Target, an MmcQ/YjbR family DNA-binding protein from Actinomadura (possibly one domain of it): MEATKRWTAAGKDDGVLDAIDQALKAHGWREISRGDGTIEARFGSRLALRIWGVFLPPGRKRFPMRVKIAVDGSEVAADLRSDEGWYLLQMSAMDQVFMDHAARVFEALRDATGNVRHPG
Starting design, an antibody Fv made of a VH and a VL chain: VH: QVQLQESGPGLVKPSETLSLTCSVSGGLSSAYRWTWIRQPPGKGLEWVGYITYVGIPNYNPSLKSRITISVAPSKNHFSLELTSMTAADTAVYYCARWDYSEIEYSIYWGQGTLVTVSS VL: DIVMTQSPVSLPVTPGEPASISCNSSQSLLYYYLPILLDWYLQKPGQSPKLMIYLASRRAFGVPDRFSGSGSGTDFTLKISRVEAEDVGVYYCMQRDDYPFTFGPGTRVDIK

A model of the two together, with the target as the first chain:
């Protein structure tokens, strides 16, 4: 499963990366790795998904994901992917849980970087 | 359970500044949008703006030059100031908490307070 | 700005019958594999609005299963499978996909 979002941040380059780094930490992301204009991170637990699935809160709340974010000037591109590994049964319930998380993640990151009004 | 309550004047003279406060019984959190929304009498809803716990505001561009939204975390309040009031700003003003810290999205509204712009 | 429109403007209903409300956005709320940031609110007479549906199709906490949402791109629908008297009020769609966030003009649901 994959979700993407792009937006224009209020700041530029390292300032935007710093804001994203801080937002990811504040929202429980781990293994945060910074490259040249990029950030990668992981969320949740494959073990929690395997023990409880997506029908119980521990599996849903800790649904395993990874994110890659690229910043070029003020332009931000975020790519979120599910990270379930061996748990390969693609059910509609898992897609819904993933998209609920995708909305949450993208809104938090957009809030953290500020948002520039789009030309009307 | 979270409760929000608006407070401020119900009557504002033209060209004066509106100042509203929203009191939050559950405290403030960095994961939330502390929001103002308004509704002119007999009309639809209009988003005014929001602020995050750390003080990052997002304003409706149509009002941006006149809006200030601020947060006072130690007092469990956030506020709206809207300058240069006109009759077009007469509305019920709602404060709201948009919660996306959980997988389930939620929003809690205050009761709303009518603000009339009149001589 | 994304302009939201709704139809019908007013919808008289008979209790026990289905109801359907449409909402259209001036720009697609779907770009690649995006979550659809489209919500529905009900404002009952004399009350603050209440969240009914989020992400186009997800029922908010405590919302009965007779309410459902669907749609993608520019066309969205709220359906009530069997209208009850407590469902009376004005229904607003709202997009939070792009800044500024905007509401539809509302659809008034009344009992005949």
């Amino acid at each position: 499963m994959e979700a993407t979002k792009r937006w224009t941040a209020a700041g530029k380059d390292d300032g935007v990366l710093d804001a994203i780094d801080q937002a990811l930490k504040a929202h429980g992301w781990r293994e945060i790795s910074r490259g040249d204009g990029t950030i990668e991170a992981r969320f949740g637990s494959r073990l929690a998904l395997r023990i409880w699935g997506v029908f119980l809160p521990p599996g849903r709340k800790r649904f395993p994901m990874r994110v890659k974010i690229a910043v070029d000037g003020s332009e931000v591109a975020a790519d979120l992917r599910s990270d379930e590994g061996w748990y390969l049964l693609q059910m509609s319930a898992m897609d819904q849980v993933f998209m609920d998380h995708a909305a949450r993640v993208f809104e938090a990151l957009r809030d953290a970087t500020g948002n520039v009004r789009h030309p009307g | 359970q979270v409760q929000l309550q608006e407070s401020g004047p119900g009557l504002v003279k033209p060209s004066e500044t509106l100042s509203l406060t929203c009191s939050v019984s559950g405290g403030l959190s960095s994961a939330y949008r502390w929001t103002w929304i308004r509704q002119p009498p007999g009309k639809g809803l209009e988003w005014v703006g929001y602020i995050t716990y750390v003080g990052i505001p997002n304003y409706n561009p149509s009002l941006k030059s006149r809006i200030t939204i601020s947060v006072a975390p130690s007092k469990n309040h956030f506020s709206l100031e809207l300058t240069s009031m006109t009759a077009a700003d007469t509305a019920v003003y709602y404060c709201a908490r948009w919660d996306y810290s959980e997988i389930e999205y939620s929003i809690y509204w205050g009761q709303g307070t009518l603000v009339t712009v009149s001589s | 700005d994304i302009v939201m429109t709704q139809s019908p403007v007013s919808l008289p209903v008979t209790p026990g019958e289905p109801a359907s409300i449409s909402c259209n956005s001036s720009q697609s709320l779907l770009y690649y594999y995006l979550p659809i940031l489209l919500d529905w609110y009900l404002q009952k007479p004399g009350q603050s609005p209440k969240l009914m549906i989020y992400l186009a199709s997800r029922r908010a906490f405590g919302v009965p299963d007779r309410f459902s949402g669907s749609g993608s791109g520019t066309d969205f629908t709220l359906k009530i499978s069997r209208v009850e008297a407590e469902d009376v009020g004005v229904y607003y769609c709202m997009q939070r996909d792009d800044y500024p966030f905007t509401f539809g003009p509302g659809t008034r649901v009344d009992i005949k």

Residues are numbered sequentially along each chain, not by an antibody scheme. Structures and outcomes alike are computed by a structure prediction model, not measured, and may not reflect real binding.

The site on the target is built mostly from helices, with an edge strand (Ala3 to Arg6) and a loop (Gly114 to Arg117) beside them. It mixes charges closely: acidic Asp100, Glu107 and Asp111 sit among basic Lys5, Lys61, Arg104 and Arg110, with small greasy patches around Met99, Ala103 and Phe106. In the starting design, VH Arg33 forms salt bridges with Glu107 and Asp111, and VH Tyr50 hydrogen-bonds to Asp111. VL lies over the strand and the greasy patches.

Each trial changes the working design, meaning the best one so far.

## Trial 1: P35V, L37G and R96P in VL

Assessed with P35V, L37G and R96P together, the binder is predicted to underperform the working design by a wide margin, so the starting design stays. In CDR-L1, Pro35 rests against Met99, Ala102, Ala103 and Phe106, and Leu37 against Ala103 and Glu107. In CDR-L3, Arg96 forms a salt bridge with Glu107, and its backbone hydrogen-bonds to Arg110. The model finds no reliable placement for the variant, so its new contacts can't be read. One plausible factor is that glycine has no side chain to replace leucine's greasy surface.

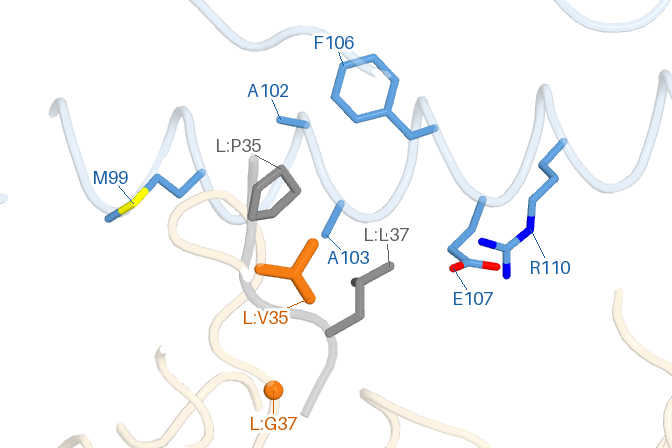
P35V and L37G in VL, with the old side chains gray, the new ones orange, and target residues Met99, Ala102, Ala103, Phe106, Glu107 and Arg110 blue. Each close-up shows one of several predicted models, with close polar atoms joined by dashes; the text goes by what most predictions agree on, which may be fewer bonds.

## Trial 2: Y33I and D98S in VL

Once Y33I and D98S are made, the interaction with the target is predicted to be severely undermined, and the working design is unchanged. Tyr33, in CDR-L1, lies against Glu2, while Asp98, in CDR-L3, sits against His118. Neither replacement can be placed with confidence. Isoleucine lacks tyrosine's aromatic ring, which may leave Glu2 less well covered.

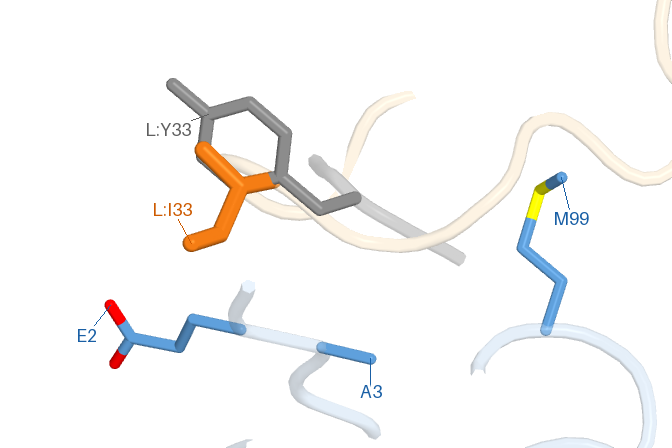
Y33I in VL, near target residues Glu2, Ala3 and Met99.

## Trial 3: Y33I, D97Y and D98V in VL

Binding by the Y33I, D97Y and D98V variant is predicted to trail far behind that of the working design, which stays in place. Asp97, in CDR-L3, forms a salt bridge with Lys5, and its backbone hydrogen-bonds to Lys5 and Arg110. Tyr33 and Asp98 start from the contacts described in trial 2. The variant's own contacts are unresolved. Tyrosine is much bulkier than aspartate and may not fit at position 97, though the three changes can't be separated.

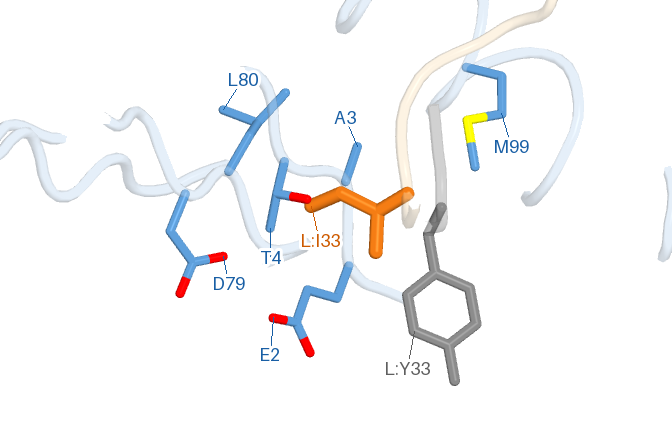
Y33I in VL, laid onto the earlier design's pose, with target residues Glu2, Ala3, Thr4, Asp79, Leu80 and Met99.

## Trial 4: L34F, L37I and R58W in VL

Assessed with L34F, L37I and R58W, the binder is predicted to fall far short of the working design, and none of the three is kept. Leu34 covers Thr4 and Lys5, Leu37 touches Ala103 and Glu107, and Arg58, in CDR-L2, lies along Gln96 and forms a salt bridge with Asp100. No dependable pose emerges for the replacements. Phenylalanine and tryptophan both add bulk, which may crowd this surface.

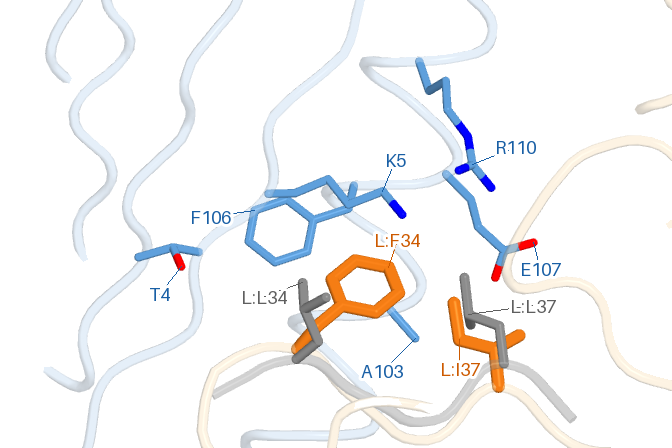
L34F and L37I in VL, near target residues Thr4, Lys5, Ala103, Phe106, Glu107 and Arg110.

## Trial 5: I56A in VH and F101Y in VL

Once I56A and F101Y are made, the interaction with the target is predicted to be greatly weakened, so the working design stands. Ile56, in CDR-H2, presses on Ala112, whereas Phe101, in CDR-L3, only grazes Arg110. Where the new side chains would sit is unclear. Alanine offers less hydrophobic surface than isoleucine, which may loosen the contact at Ala112.

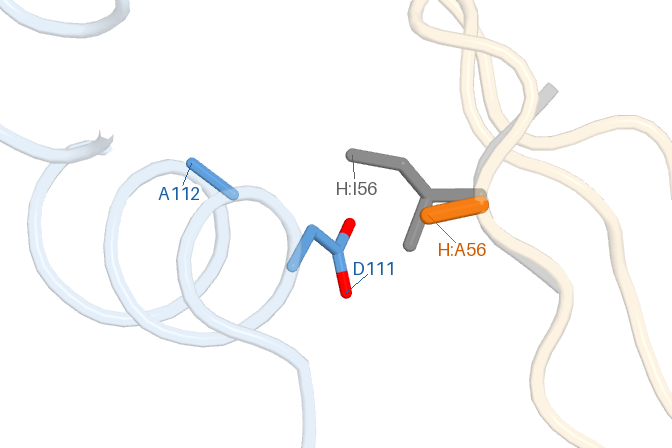
I56A in VH, laid onto the earlier design's pose, with target residues Asp111 and Ala112.

## Trial 6: I107D in VH, Y32D and R58N in VL

Binding by the I107D, Y32D and R58N variant is predicted to resemble that of the working design, which is retained. VH position 107 has no steady contact before or after. VL Tyr32 brushes Thr4, and its replacement brushes Glu2 and Ala3. VL Asn58 loses Arg58's contact with Gln96 and its salt bridge with Asp100.

The pose also shifts. VH Asn58 now meets Gly114 and VL Tyr33 meets Met1 and Asp95, while VH Arg33 loses its packing on Glu107 and VH Tyr100 its packing on Ala108. These gains and losses may roughly cancel.

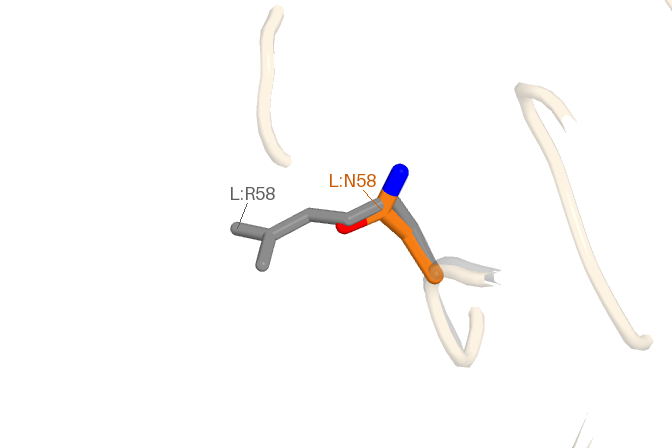
R58N in VL, with the old binder laid onto the new pose and no target residue close enough to be drawn.

## Trial 7: Y100F in VH and D97S in VL

Assessed with Y100F and D97S, the binder is predicted to do far worse than the working design, which carries on unchanged. Tyr100, in CDR-H3, packs against Ala108 and hydrogen-bonds to Asp111. VL Asp97 still has its salt bridge with Lys5 and its backbone bonds. The variant's placement is too uncertain to compare. Phenylalanine has no hydroxyl, so it can't make tyrosine's hydrogen bond to Asp111, a likely part of the loss.

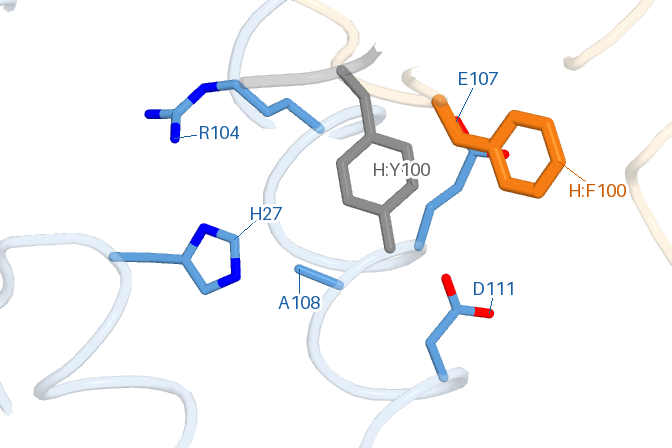
Y100F in VH, laid onto the earlier design's pose, with target residues His27, Arg104, Glu107, Ala108 and Asp111.

## Trial 8: Y32W, Y33I and L55M in VL

Once Y32W, Y33I and L55M are made, the interaction with the target is predicted to be badly undermined, and the working design remains. Tyr32 only brushes Thr4, Tyr33 covers Glu2, and Leu55, in CDR-L2, nestles against Asp100 and Ala103. The new contacts can't be resolved. Y33I again removes an aromatic ring beside Glu2, which may contribute, but the other two changes may matter as well.

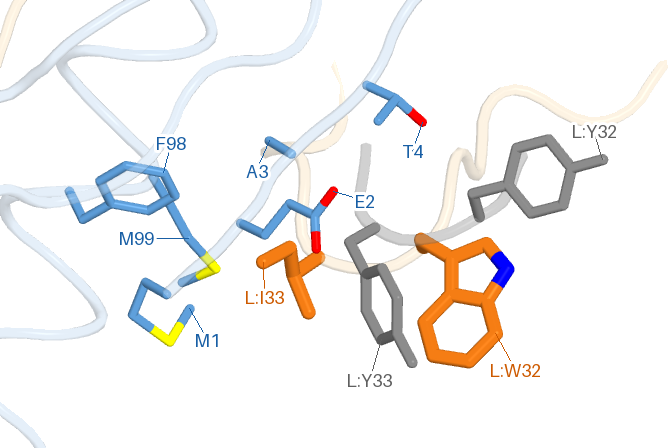
Y32W and Y33I in VL, near target residues Met1, Glu2, Ala3, Thr4, Phe98 and Met99.

## Trial 9: Y100H in VH and L55G in VL

Binding by the Y100H and L55G variant is predicted to trail that of the working design by a large margin, so neither is adopted. VH Tyr100 contacts Ala108 and Asp111, and VL Leu55 contacts Asp100 and Ala103. The model can't settle the altered complex. Histidine's ring is smaller than tyrosine's and glycine has no side chain, so lost contact surface is a reasonable guess.

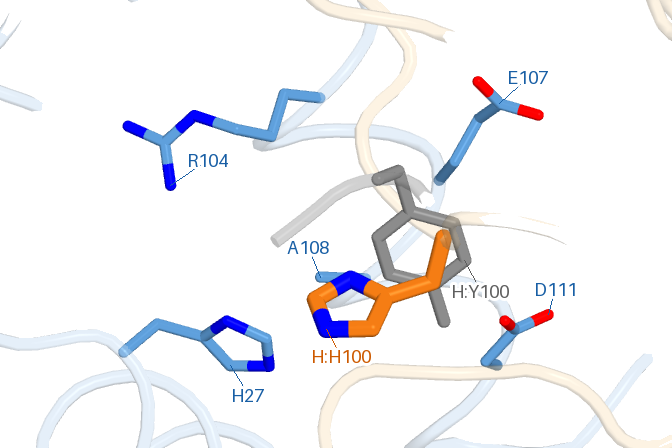
Y100H in VH, laid onto the earlier design's pose, with target residues His27, Arg104, Glu107, Ala108 and Asp111.

## Trial 10: T52N and E102P in VH, D97H in VL

Assessed with T52N, E102P and D97H, the binder is predicted to outperform the working design, and all three substitutions are carried forward. VH Thr52 leans on Asp111, while Asn52 just grazes Ala112. VH Glu102 gives up a salt bridge with Lys61, and Pro102 packs against Asp100 and Arg104 instead. VL His97 keeps its backbone hydrogen bond to Arg110 but loses both links to Lys5.

Nearby, VH Tyr100 gains packing on Asp111, and VH Ile103 moves from Val97, Asp100 and His101 to Arg60 and Lys61. Neutral proline may suit the neighborhood of acidic Asp100 better than glutamate, though no single change can be credited.

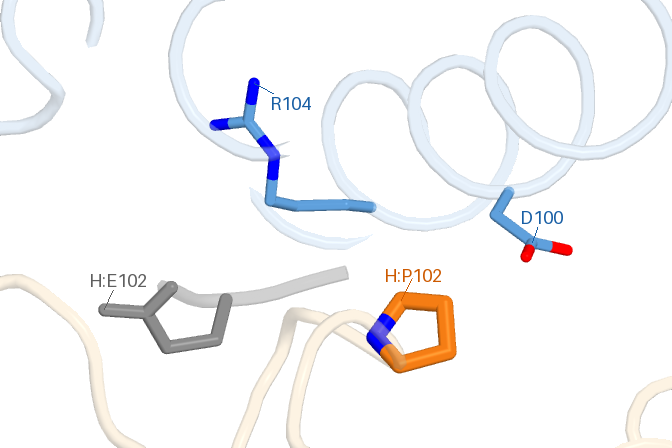
E102P in VH, with the old binder laid onto the new pose, near target residues Asp100 and Arg104.

## Trial 11: N58I and Y100W in VH, L55E in VL

Once N58I, Y100W and L55E are made, the interaction with the target is predicted to be drastically weakened, and the design from trial 10 stays. VH Asn58 hydrogen-bonds to both the side chain and the backbone of Asn115. VH Tyr100 now touches His27, Glu107, Ala108 and Asp111, and still hydrogen-bonds to Asp111. VL Leu55 lightly touches Asp100. No trustworthy pose is available for the variant. Glutamate would bring a negative charge close to acidic Asp100, which may be unfavorable.

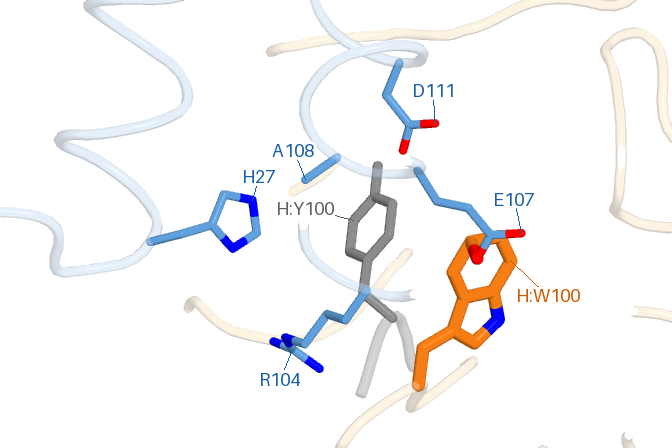
Y100W in VH, near target residues His27, Arg104, Glu107, Ala108 and Asp111.

## Trial 12: S30Q and A31V in VH, Y31N in VL

Binding by the S30Q, A31V and Y31N variant is predicted to trail that of the working design, which is kept. VH Ser30 packs on Ala26 and hydrogen-bonds to its backbone, but Gln30 has no steady contact. VH Val31 does improve on alanine's light touch at His27. VL Tyr31 packs on Lys5 and hydrogen-bonds to the backbone of Arg6, whereas Asn31 merely skims Lys5.

VH Tyr100 gains Arg104 and VH Pro102 gains His101, but VH Asn58 loses its packing and side-chain hydrogen bond at Asn115. Asparagine is smaller than tyrosine and has no ring, which may explain the thinner cover over the strand.

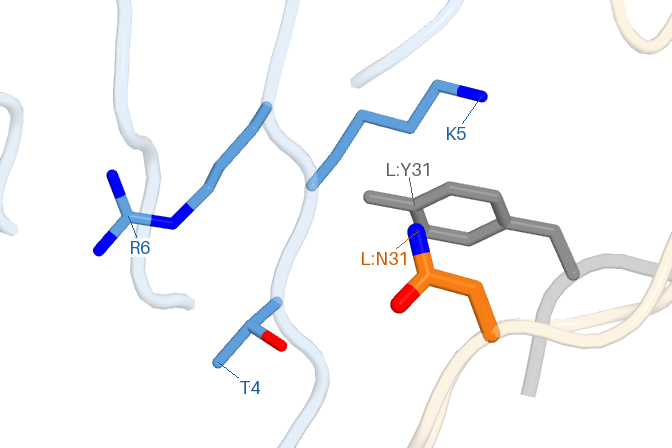
Y31N in VL, near target residues Thr4, Lys5 and Arg6.

## Trial 13: V54A in VH and P35G in VL

Assessed with V54A and P35G, the binder is predicted to underperform the working design heavily, and both substitutions are dropped. VH Val54, in CDR-H2, packs against Gln22, and VL Pro35 against Met99 and Ala103. What replaces these contacts is unresolved. Both changes trim hydrophobic surface, a probable cost.

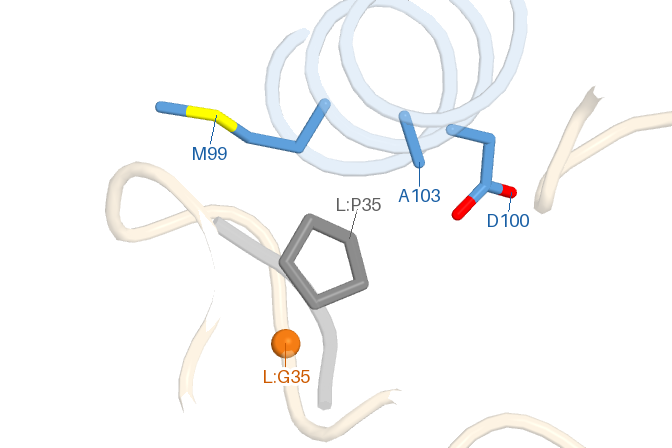
P35G in VL, laid onto the earlier design's pose, with target residues Met99, Asp100 and Ala103.

## Trial 14: W98Y in VH and R96S in VL

Once W98Y and R96S are made, the interaction with the target is predicted to be strengthened, and the pair joins the working design. VH position 98 has no steady contact with either residue. VL Ser96 loses Arg96's salt bridge with Glu107 but keeps the backbone hydrogen bond to Arg110. Elsewhere, VH Pro102 gains His101, while VH Tyr105 and VL Leu55 both gain Arg104. Removing a positive charge close to Arg110 may help, though W98Y could also contribute.

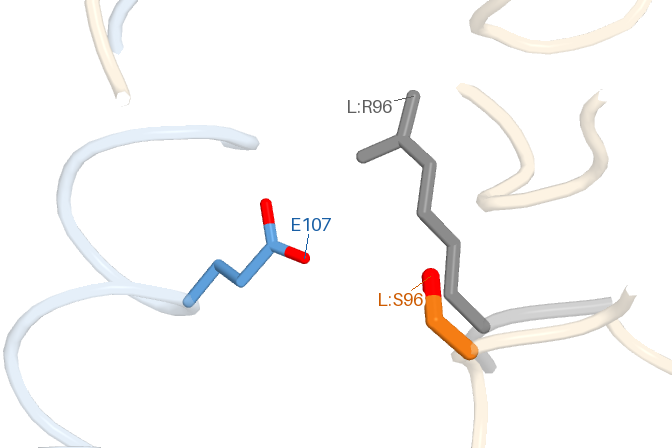
R96S in VL, near target residue Glu107.

## Trial 15: A31S in VH, L37S and D98E in VL

Binding by the A31S, L37S and D98E variant is predicted to fall far behind that of the working design, which stays as trial 14 left it. VH position 31 grazes Ala26 and His27 with either residue. VL Leu37 loses light touches on Arg104, Glu107 and Arg110, and VL Asp98 loses one on Arg110. Serine is smaller and more polar than leucine, which may hurt, but such slight contacts don't fully explain so large a drop.

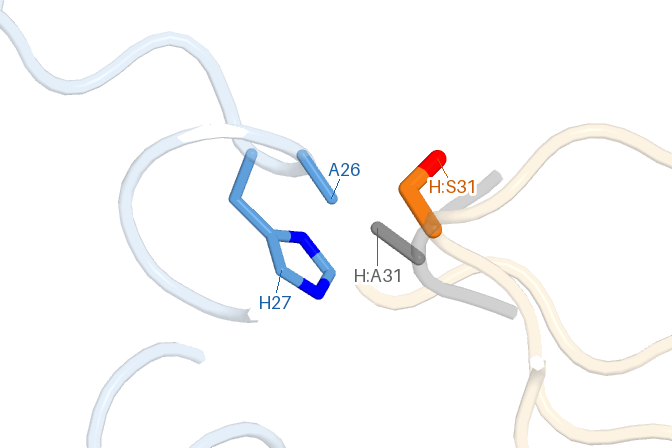
A31S in VH, near target residues Ala26 and His27.

## The final design

The best design is the one from trial 14, predicted to be far better than the start, with moderate confidence in its interface. It carries T52N, W98Y and E102P in VH, and R96S and D97H in VL.

Final design, VH and VL: VH: QVQLQESGPGLVKPSETLSLTCSVSGGLSSAYRWTWIRQPPGKGLEWVGYINYVGIPNYNPSLKSRITISVAPSKNHFSLELTSMTAADTAVYYCARYDYSPIEYSIYWGQGTLVTVSS VL: DIVMTQSPVSLPVTPGEPASISCNSSQSLLYYYLPILLDWYLQKPGQSPKLMIYLASRRAFGVPDRFSGSGSGTDFTLKISRVEAEDVGVYYCMQSHDYPFTFGPGTRVDIK

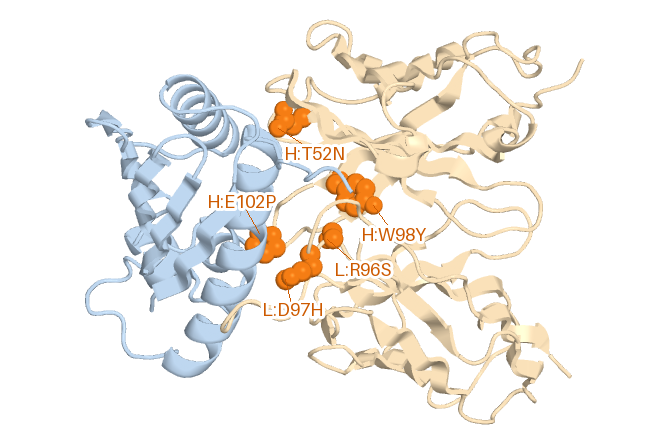
The whole final complex, with the target pale blue, the binder pale orange, and the side chains that differ from the start shown as orange spheres.

## What this target wants from a binder

Every trial combined substitutions, so these lessons are what the predictions favor, not proof for any single residue.

The acidic patch at Glu107 and Asp111 favors VH Arg33 and Tyr50, neither of which was varied, together with a tyrosine at VH 100. Phenylalanine, histidine and tryptophan there all came with large predicted losses. At VH 102, proline beside Asp100 and Arg104 appears in a better design than glutamate does.

The greasy patches favor compact hydrophobic side chains: VL Pro35, Leu37 and Leu55, with VH Val54 and Ile56 at their own contacts. Every replacement tried at these positions belonged to a variant that fared far worse. Along the strand, VL Tyr31 and Tyr33 look worth keeping, although Tyr33 is not among the final design's main contacts.

VL 96 and 97 tolerate losing their salt bridges when serine and histidine keep the backbone hydrogen bonds to Arg110. VL Arg58 still pairs with Asp100, yet asparagine there appeared in a variant predicted to perform about the same.

The predictions favor avoiding glycine or alanine in place of hydrophobic contacts, extra negative charge near Asp100, and the loss of tyrosine at VH 100.